# Sequence changes in a minibinder against a Lachnospiraceae phosphoesterase

The target was a phosphoesterase from Lachnospiraceae.

Target sequence: MKKILVLSDSHGEVDAMVQAVHLENPDMVIHLGDCMRDATRLKQQCPEIVLEQVPGNCDLSMDVCTRVLLVSGMPIMICHGHEYGVKMGLLGLRLKAEELGVKAVLFGHTHRVFYEDLNGIIYLNPGSIGSPPYEISPSYGILTVDGQNEKIRYDVKYLEDVVC

Starting binder sequence: QDEDSFDIAIIILDNGGYVRVNDQGDKIEVYYEGPNGPQPRKRVLDPSQSDLSADEELAEIEDPDLRAYLQRLVERLRRRRRRRRRRR

Folding the sequences together gives this model.
Amino acid sequence: MKKILVLSDSHGEVDAMVQAVHLENPDMVIHLGDCMRDATRLKQQCPEIVLEQVPGNCDLSMDVCTRVLLVSGMPIMICHGHEYGVKMGLLGLRLKAEELGVKAVLFGHTHRVFYEDLNGIIYLNPGSIGSPPYEISPSYGILTVDGQNEKIRYDVKYLEDVVC
Amino acid sequence: QDEDSFDIAIIILDNGGYVRVNDQGDKIEVYYEGPNGPQPRKRVLDPSQSDLSADEELAEIEDPDLRAYLQRLVERLRRRRRRRRRRR
């Protein structure tokens, strides 16, 4: 069983991400962009973490923005979401997820927590760890992957709720 | 296939490798670092070639989780090509 910390839209707030890593002690950290430089700084401060990242719309990257991770044999699609227009709806994201045959999709961009299970695919937006909406606490996601039982569970936590 | 077609996905393996599928889904490029160094090893699967060629390339993939996922992905891409031809 693997515990994955899901972070997105950090916009320069590295300390919040370091705090989330220490609170959750994950097996892997996924950073969904905006900005990749923040994830690099997180890795510098927490060099022991296993980190995967994708560029966001604020990242001037020519790399492919969508990736699939195989975690305990379970395929997980990760992207920032701007390339699929997620602010306007999730149709493009869902079509890509079905094309790739994934079991979960992690995305950001909207700075808003979102989750659903649709046709056996989990969709999760952890919200923004660095620039949440007005009066909303910074947030992050947790994905628990059980490859033996082919099961994925998810949760979202707000940083204020886990730090007294 | 040109640069505007965009790759559809990259698969990140536990060993730091990745897989890239082009926009039309007719080629799968697997890049991974082998046990002997940091240089990516490249493997290209083409579902449009004879089934035997792609199946042979898939059988040589040592990582069973990657092999199983790519087998499913190749079959999914083949089904899409068959449906598109019937619609014409």
């Amino acid at each position: 069983m693997k515990k994955i910390l899901v972070l997105s839209d950090s916009h320069g707030e590295v300390d919040a991400m370091v705090q989330a890593v220490h609170l959750e002690n994950p097996d892997m950290v996924i950073h969904l962009g905006d900005c990749m430089r923040d994830a690099t700084r997180l890795k510098q401060q927490c060099p022991e973490i296993v980190l995967e990242q994708v560029p966001g719309n604020c990242d001037l990257s020519m790399d492919v923005c969508t990736r699939v991770l195989l975690v305990s044999g379970m395929p997980i699609m990760i992207c920032h979401g701007h390339e699929y227009g997620v602010k306007m709806g999730l149709l493009g994201l869902r079509l890509k997820a079905e094309e790739l045959g994934v079991k979960a999709v992690l995305f950001g961009h909207t700075h808003r927590v979102f989750y659903e299970d649709l046709n056996g695919i989990i969709y999760l937006n952890p919200g923004s760890i660095g620039s949440p909406p007005y009066e909303i606490s910074p947030s992050y996601g947790i994905l628990t992957v059980d490859g033996q039982n082919e099961k994925i569970r998810y949760d979202v936590k707000y940083l204020e709720d886990v730090v007294c | 296939q040109d640069e505007d077609s965009f790759d559809i996905a990259i698969i990140i393996l536990d060993n730091g490798g990745y897989v890239r599928v082009n926009d039309q889904g007719d080629k799968i490029e697997v890049y991974y670092e082998g046990p002997n160094g940091p240089q990516p090893r490249k493997r290209v699967l083409d579902p449009s070639q004879s089934d035997l060629s792609a199946d042979e390339e898939l059988a040589e993939i040592e990582d069973p989780d990657l092999r199983a996922y790519l087998q499913r992905l190749v079959e999914r891409l083949r089904r899409r090509r068959r449906r598109r031809r019937r619609r014409r």

All structures and binding effects were predicted by computation, and none was measured experimentally.

## 1. Mutant p.Leu66Tyr

Leu66, in helix 2 of the binder, rested against target Leu70. With tyrosine there, the mutant was predicted to bind worse than the starting design. Tyr66 only grazed Leu70, suggesting that the larger ring fitted this hydrophobic spot less well.

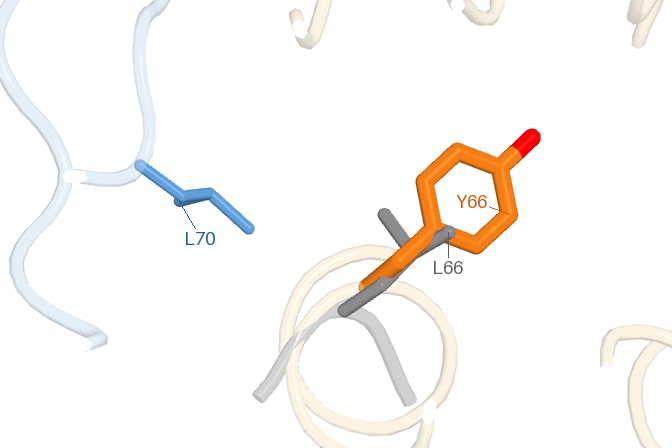
The change p.Leu66Tyr beside target Leu70, with the old side chain in gray, the new one in orange and the target in blue. Only one of the repeated predictions is pictured each time, with dashes for its possible hydrogen bonds; the text goes by what most predictions agree on, which may be fewer bonds.

## 2. Mutant p.Ile8Leu, p.Asp14Glu, p.Leu66Gln, p.Arg76Leu

Binder Ile8 lightly touched target Thr66 and Leu100, while Asp14 brushed and Leu66 packed against target Leu70. Arg76 hydrogen-bonded to the target's Glu98 backbone and lay against Gly101. Together, the four changes were predicted to impair binding. No reliable pose emerged, and no single change could be blamed.

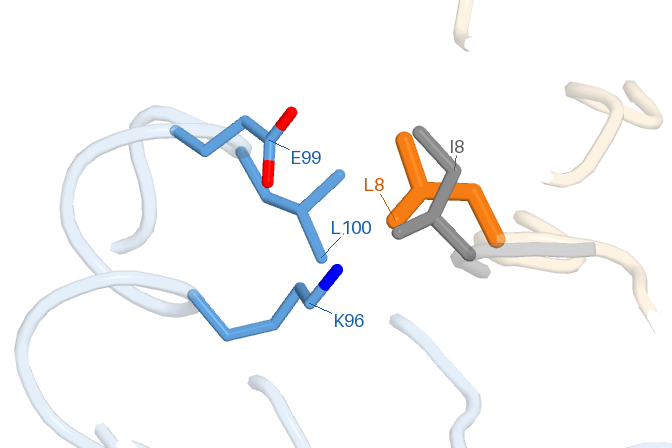
The change p.Ile8Leu with target Lys96, Glu99 and Leu100.

## 3. Mutant p.Ala9Leu, p.Ile12Thr, p.Leu73Val, p.Arg81Tyr

In binder strand 1, Ala9 grazed target Thr66 and Val68; in helix 2, Leu73 packed against target Leu100. Ile12 and Arg81 had no steady partners. Predicted affinity rose, and this mutant became the best design so far.

Leu9 packed against target Thr66, Val68 and Leu100, probably filling space that alanine had left empty. Thr12 met target Leu69 and formed backbone hydrogen bonds with Val68 and Leu70, as paired β-strands do. Binder Ile8 bonded likewise to Thr66, and Asp7 gained a salt bridge to target Lys96. Val73 made little contact and Tyr81 no steady contact, although individual contributions were not isolated.

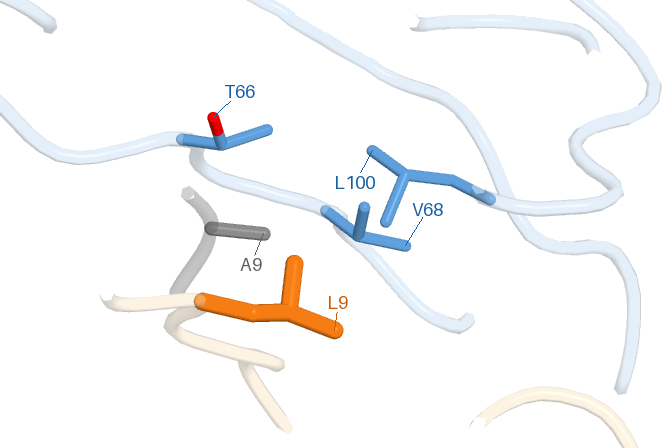
The change p.Ala9Leu with target Thr66, Val68 and Leu100.

## 4. Mutant p.Ile11Glu

Ile11, in binder strand 1, made only glancing contact with target Val68 and Leu70. The glutamate mutant was predicted to bind far worse than the best design so far and could not be placed confidently. A likely cause was the cost of stripping water from a charged group beside these hydrophobic residues.

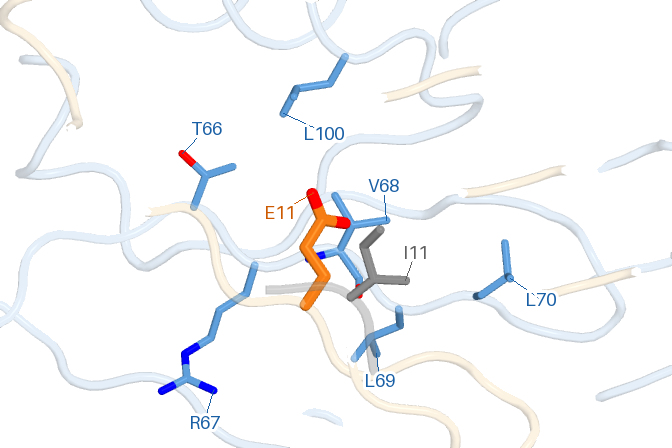
The change p.Ile11Glu, overlaid on the earlier pose, with target Thr66 to Leu70 and Leu100.

## 5. Mutant p.Arg72Phe

Arg72, in binder helix 2, scarcely reached target Pro75 and Gly101. Phenylalanine was predicted to improve binding and was carried forward. Its ring settled against target Leu100 and Gly101, where a flat, nonpolar group probably covered the surface better than a flexible, charged one.

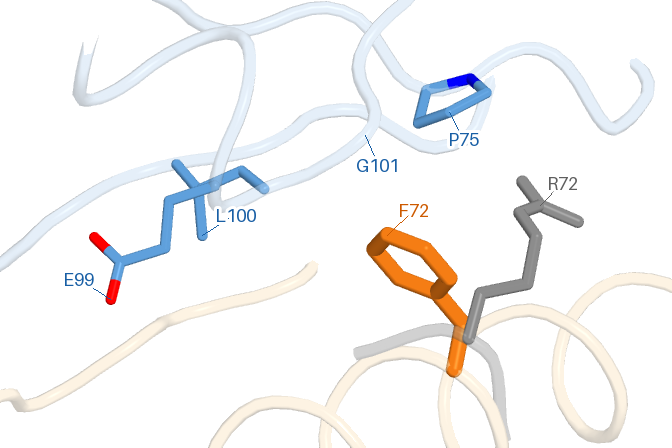
The change p.Arg72Phe with target Pro75, Glu99, Leu100 and Gly101.

## 6. Mutant p.Ile10Met, p.Asp65His, p.Tyr69Met

Binder Ile10 touched target Cys65 and paired with the backbone of Thr66 and Val68. In helix 2, Asp65 met target Gly73, while Tyr69 lay against target Val68 and Pro75 and hydrogen-bonded to the Leu100 backbone. Predicted affinity fell sharply, with no dependable pose. Methionine lacks tyrosine's ring and hydroxyl, which may have mattered, but the other changes could also have contributed.

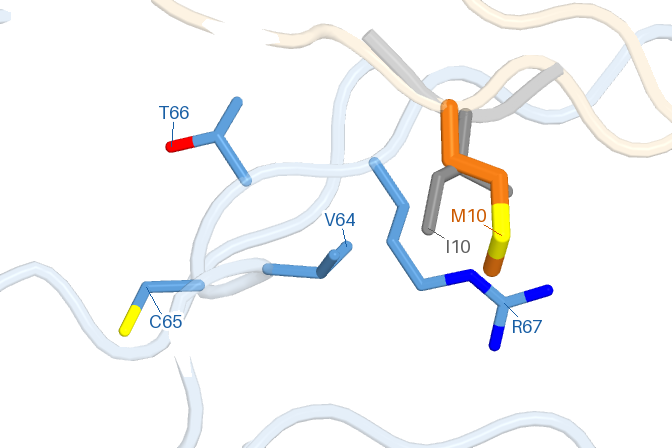
The change p.Ile10Met with target Val64 to Arg67.

## 7. Mutant p.Ile10Gln, p.Asn36Ser, p.Gln39Leu, p.Phe72Asp

Binder Ile10 lay against target Cys65, and Phe72 covered target Leu100 and Gly101; the loop residues Asn36 and Gln39 had no lasting contacts. The combination was predicted to be very harmful. Gln10 kept the backbone bonds but lost Cys65, and Asp72 merely skimmed Gly101. Replacing the ring with a short, charged group plausibly contributed by uncovering Leu100.

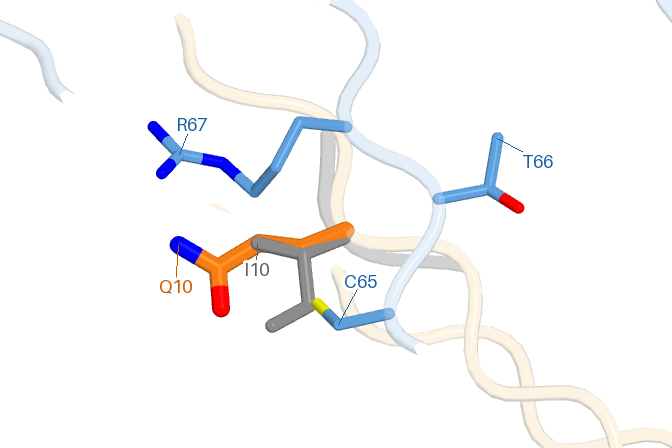
The change p.Ile10Gln with target Cys65, Thr66 and Arg67.

## 8. Mutant p.Leu45Val

Leu45, in binder strand 4, had no steady contact with the target. Valine was predicted to impair binding. It made no steady contact either, so the interface did not explain the result.

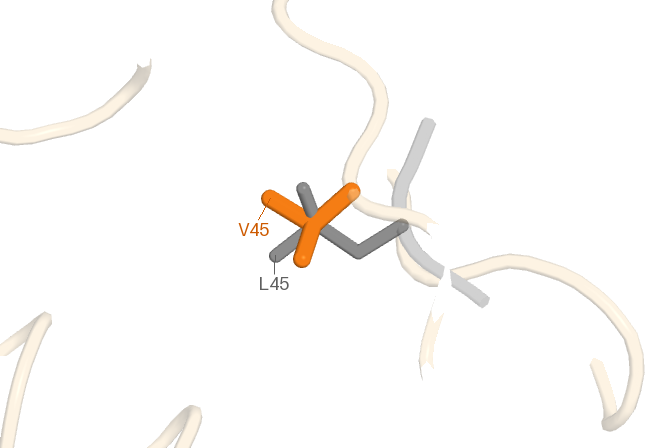
The change p.Leu45Val, with no target residue near enough to draw.

## 9. Mutant p.Ile10Pro

Here the sole change was at binder Ile10, the partner of target Cys65, Thr66 and Val68. Predicted affinity fell. Pro10 met target Val64 and Arg67 and still bonded to Val68, but binder positions 8 to 10 lost their hold on Cys65 and Thr66. Proline's ring restricts the backbone and removes its amide hydrogen, which may have strained the strand.

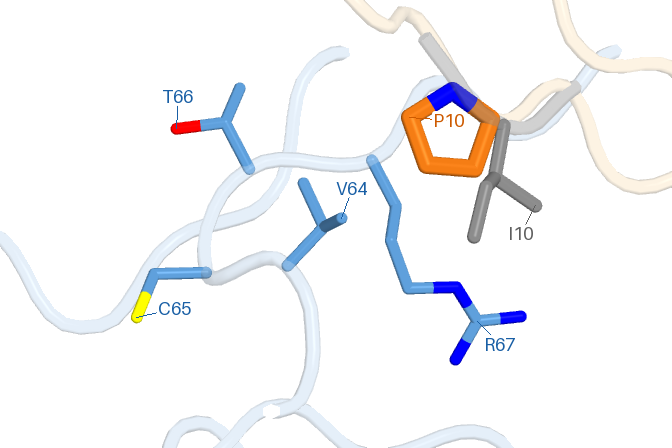
The change p.Ile10Pro with target Val64 to Arg67.

## 10. Mutant p.Leu9Ile, p.Tyr69Gln, p.Arg80Met

Binder Leu9 and Tyr69 both engaged target Val68 and Leu100, and Arg80 formed a salt bridge with target Glu99. The mutant was predicted to bind much worse than the best design so far. No trustworthy pose was obtained, perhaps because central packing and a charge pair were disturbed at once.

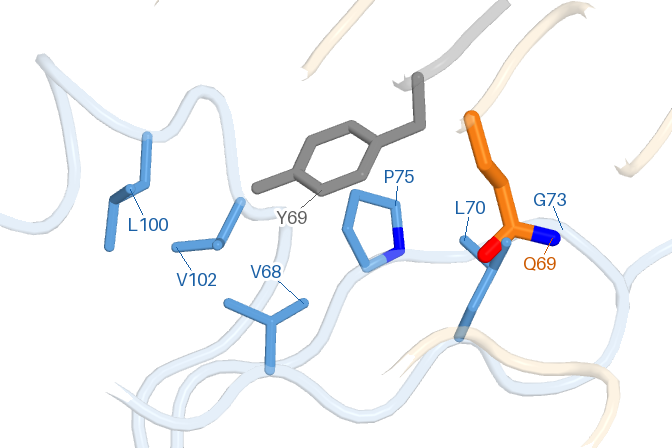
The change p.Tyr69Gln, overlaid on the earlier pose, with target residues including Val68, Leu70, Pro75 and Leu100.

## 11. Mutant p.Tyr69Trp

Binder Tyr69 spanned target Val68, Pro75 and the Leu100 backbone. Tryptophan was predicted to impair binding severely. It retained these contacts, while binder Ile8 lost target Cys65 and Thr66, and Leu9 lost Thr66. The bulkier ring may have crowded the interface, although the contacts alone did not account for so large an effect.

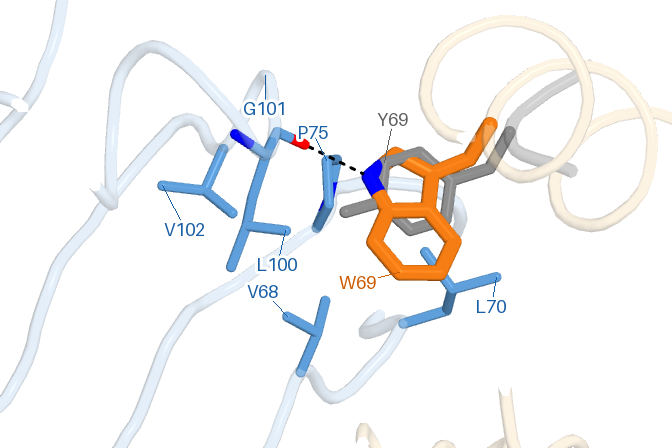
The change p.Tyr69Trp with target Val68, Leu70, Pro75 and Leu100 to Val102.

## 12. Mutant p.Ile11Ala

Alanine replaced binder Ile11, which brushed target Val68 and Leu70. The change was predicted to be harmless but brought no clear gain and was not kept. The pose shifted: Ala11 formed backbone bonds with both residues, and strand 1 traded some contacts at target Cys65 and Thr66 for others, chiefly at Val64. The earlier glutamate result thus probably reflected added charge more than lost isoleucine packing.

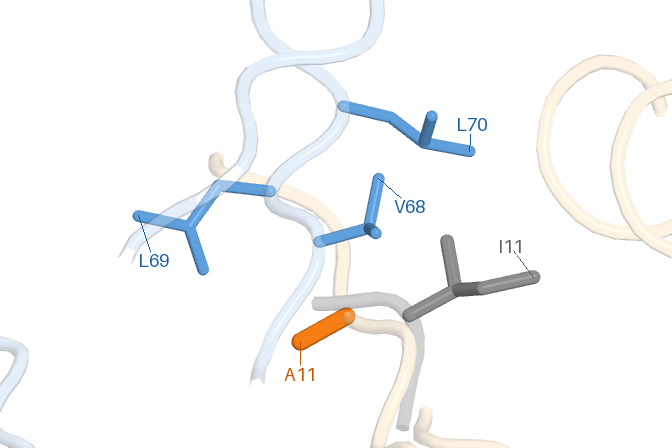
The change p.Ile11Ala with target Val68, Leu69 and Leu70.

## 13. Mutant p.Ile10Asp, p.Leu13Ala, p.Val73Arg

Binder Ile10 engaged target Cys65, Thr66 and Val68, Leu13 grazed target Leu70, and Val73 had no steady partner. The three changes together were predicted to be helpful, giving a new best design so far.

Arg73 packed against target Leu100 and formed a salt bridge with Glu99, despite lying near the positive Lys96. Its long chain and charged tip appeared to suit this mixed surface, though its effect was not isolated. Asp10 met target Val64 and kept the Val68 backbone bond, and Ala13 still grazed Leu70. The backbone bonds to Thr66 disappeared, so their loss alone was unlikely to explain the proline result.

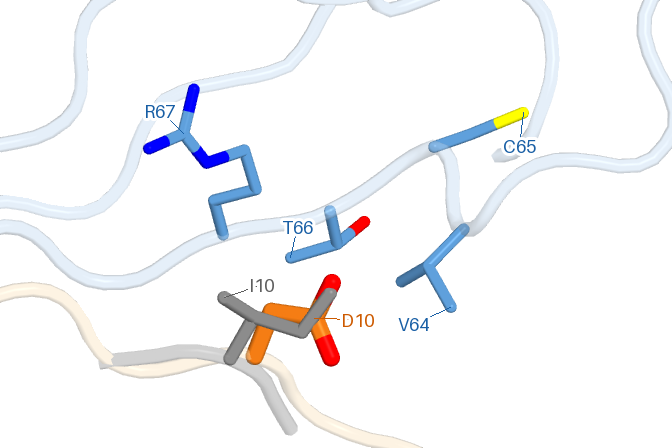
The change p.Ile10Asp with target Val64 to Arg67.

## 14. Mutant p.Asp7Glu, p.Ile8Thr, p.Pro47Val

Binder Asp7 formed a salt bridge with target Lys96 near Glu99, Ile8 leaned on target Val64, and the loop residue Pro47 had no stable contact. This mutant was predicted to bind worse. Glu7 preserved the salt bridge, but Thr8 lost Val64 and only brushed Thr66. Reduced hydrophobic packing was one possible cause; an indirect effect of Val47 was another.

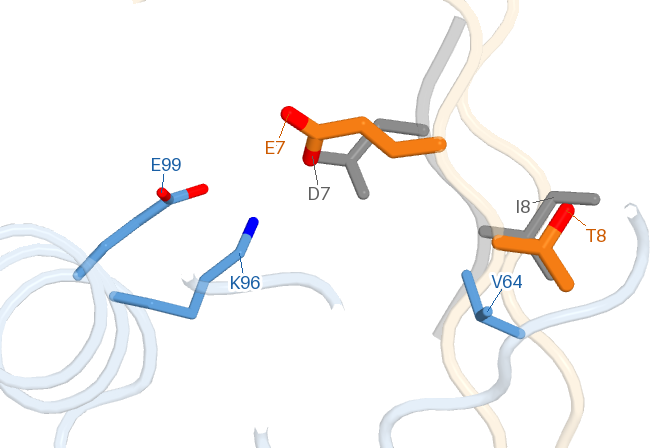
The changes p.Asp7Glu and p.Ile8Thr with target Val64, Lys96 and Glu99.

## 15. Mutant p.Asp23Ser, p.Tyr32Glu, p.Phe72Asp

Asp23 and Tyr32, in binder strands 2 and 3, lacked steady contacts, whereas Phe72 covered target Leu100 and Gly101. Predicted affinity fell steeply. None of the new residues held onto the target, and binder Arg80 lost its salt bridge to Glu99. Removal of the ring was again a likely contributor, although the strand changes might also have disturbed the fold.

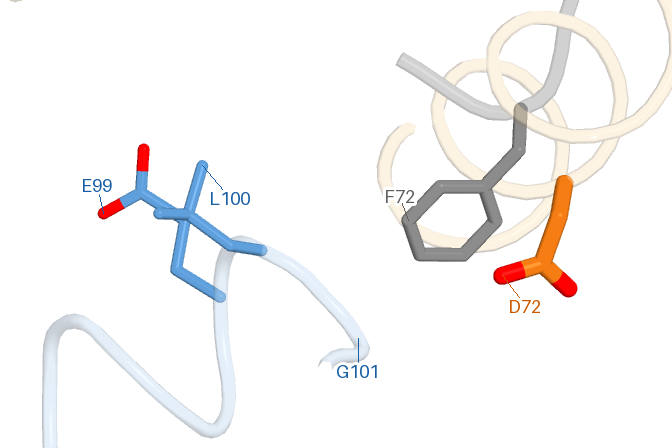
The change p.Phe72Asp with target Glu99, Leu100 and Gly101.

## 16. Mutant p.Asp14Leu, p.Phe72Ser, p.Arg80Tyr

The binder's loop residue Asp14 formed a salt bridge with target Lys2, touched Val71 and hydrogen-bonded to the backbone of Leu70 and Ser72. Phe72 lay on target Leu100 and Gly101, and Arg80 paired with Glu99. These changes were predicted to be very harmful, and no credible pose was found. The combined loss of two salt bridges and aromatic packing was a plausible reason.

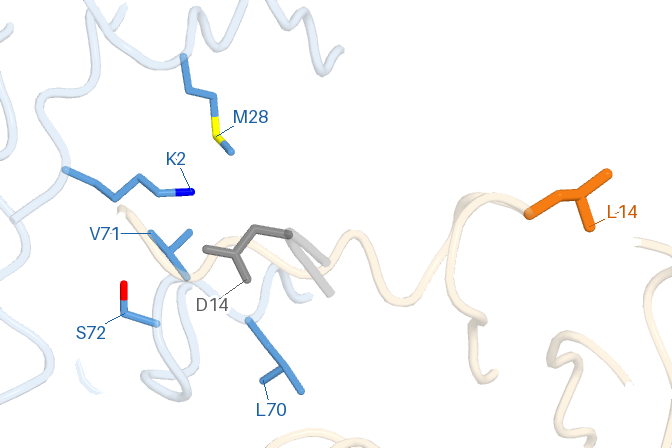
The change p.Asp14Leu, overlaid on the earlier pose, with target Lys2, Met28 and Leu70 to Ser72.

## The final design and the target's preferences

Mutant 13 was the best overall and was predicted to bind far better than the starting design, with a confidently modelled interface. It carried p.Ala9Leu, p.Ile10Asp, p.Ile12Thr, p.Leu13Ala, p.Arg72Phe, p.Leu73Arg and p.Arg81Tyr.

Final binder sequence: QDEDSFDILDITADNGGYVRVNDQGDKIEVYYEGPNGPQPRKRVLDPSQSDLSADEELAEIEDPDLRAYLQFRVERLRRRYRRRRRRR

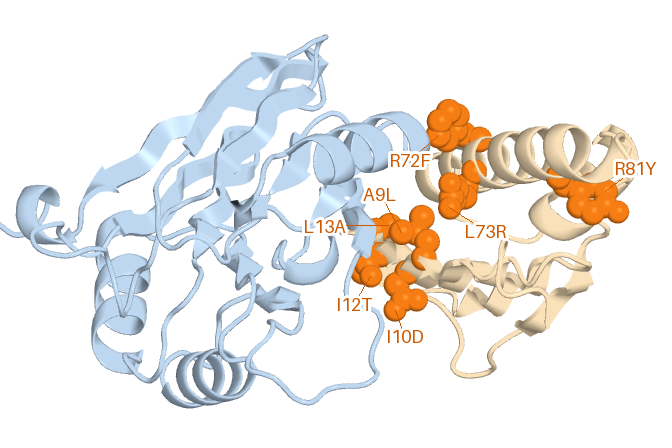
The final complex, with the target in pale blue, the binder in pale orange and side chains that differ from the start as orange spheres.

The predictions favored a binder whose first strand paired with the backbone of target Val68 and Leu70, here through Asp10, Thr12 and the adjoining Asp14. Hydrophobic side chains at binder positions 8, 9 and 11 covered target Val64, Val68, Leu70 and Leu100. At either end, acidic residues at 7 and 14 met target Lys96 and Lys2.

On helix 2, the predictions favored leucine at 66, tyrosine at 69 and phenylalanine at 72 over the patch around target Leu70, Pro75 and Leu100, each supported by a single-change comparison. Arginines at 73, 76 and 80 engaged target Glu99 or the Glu98 backbone, but were varied only in combinations.

Single changes argued against proline at binder position 10, glutamate at 11, valine at 45, tyrosine at 66 and tryptophan at 69. Combined changes suggested also avoiding small polar or acidic residues at 72.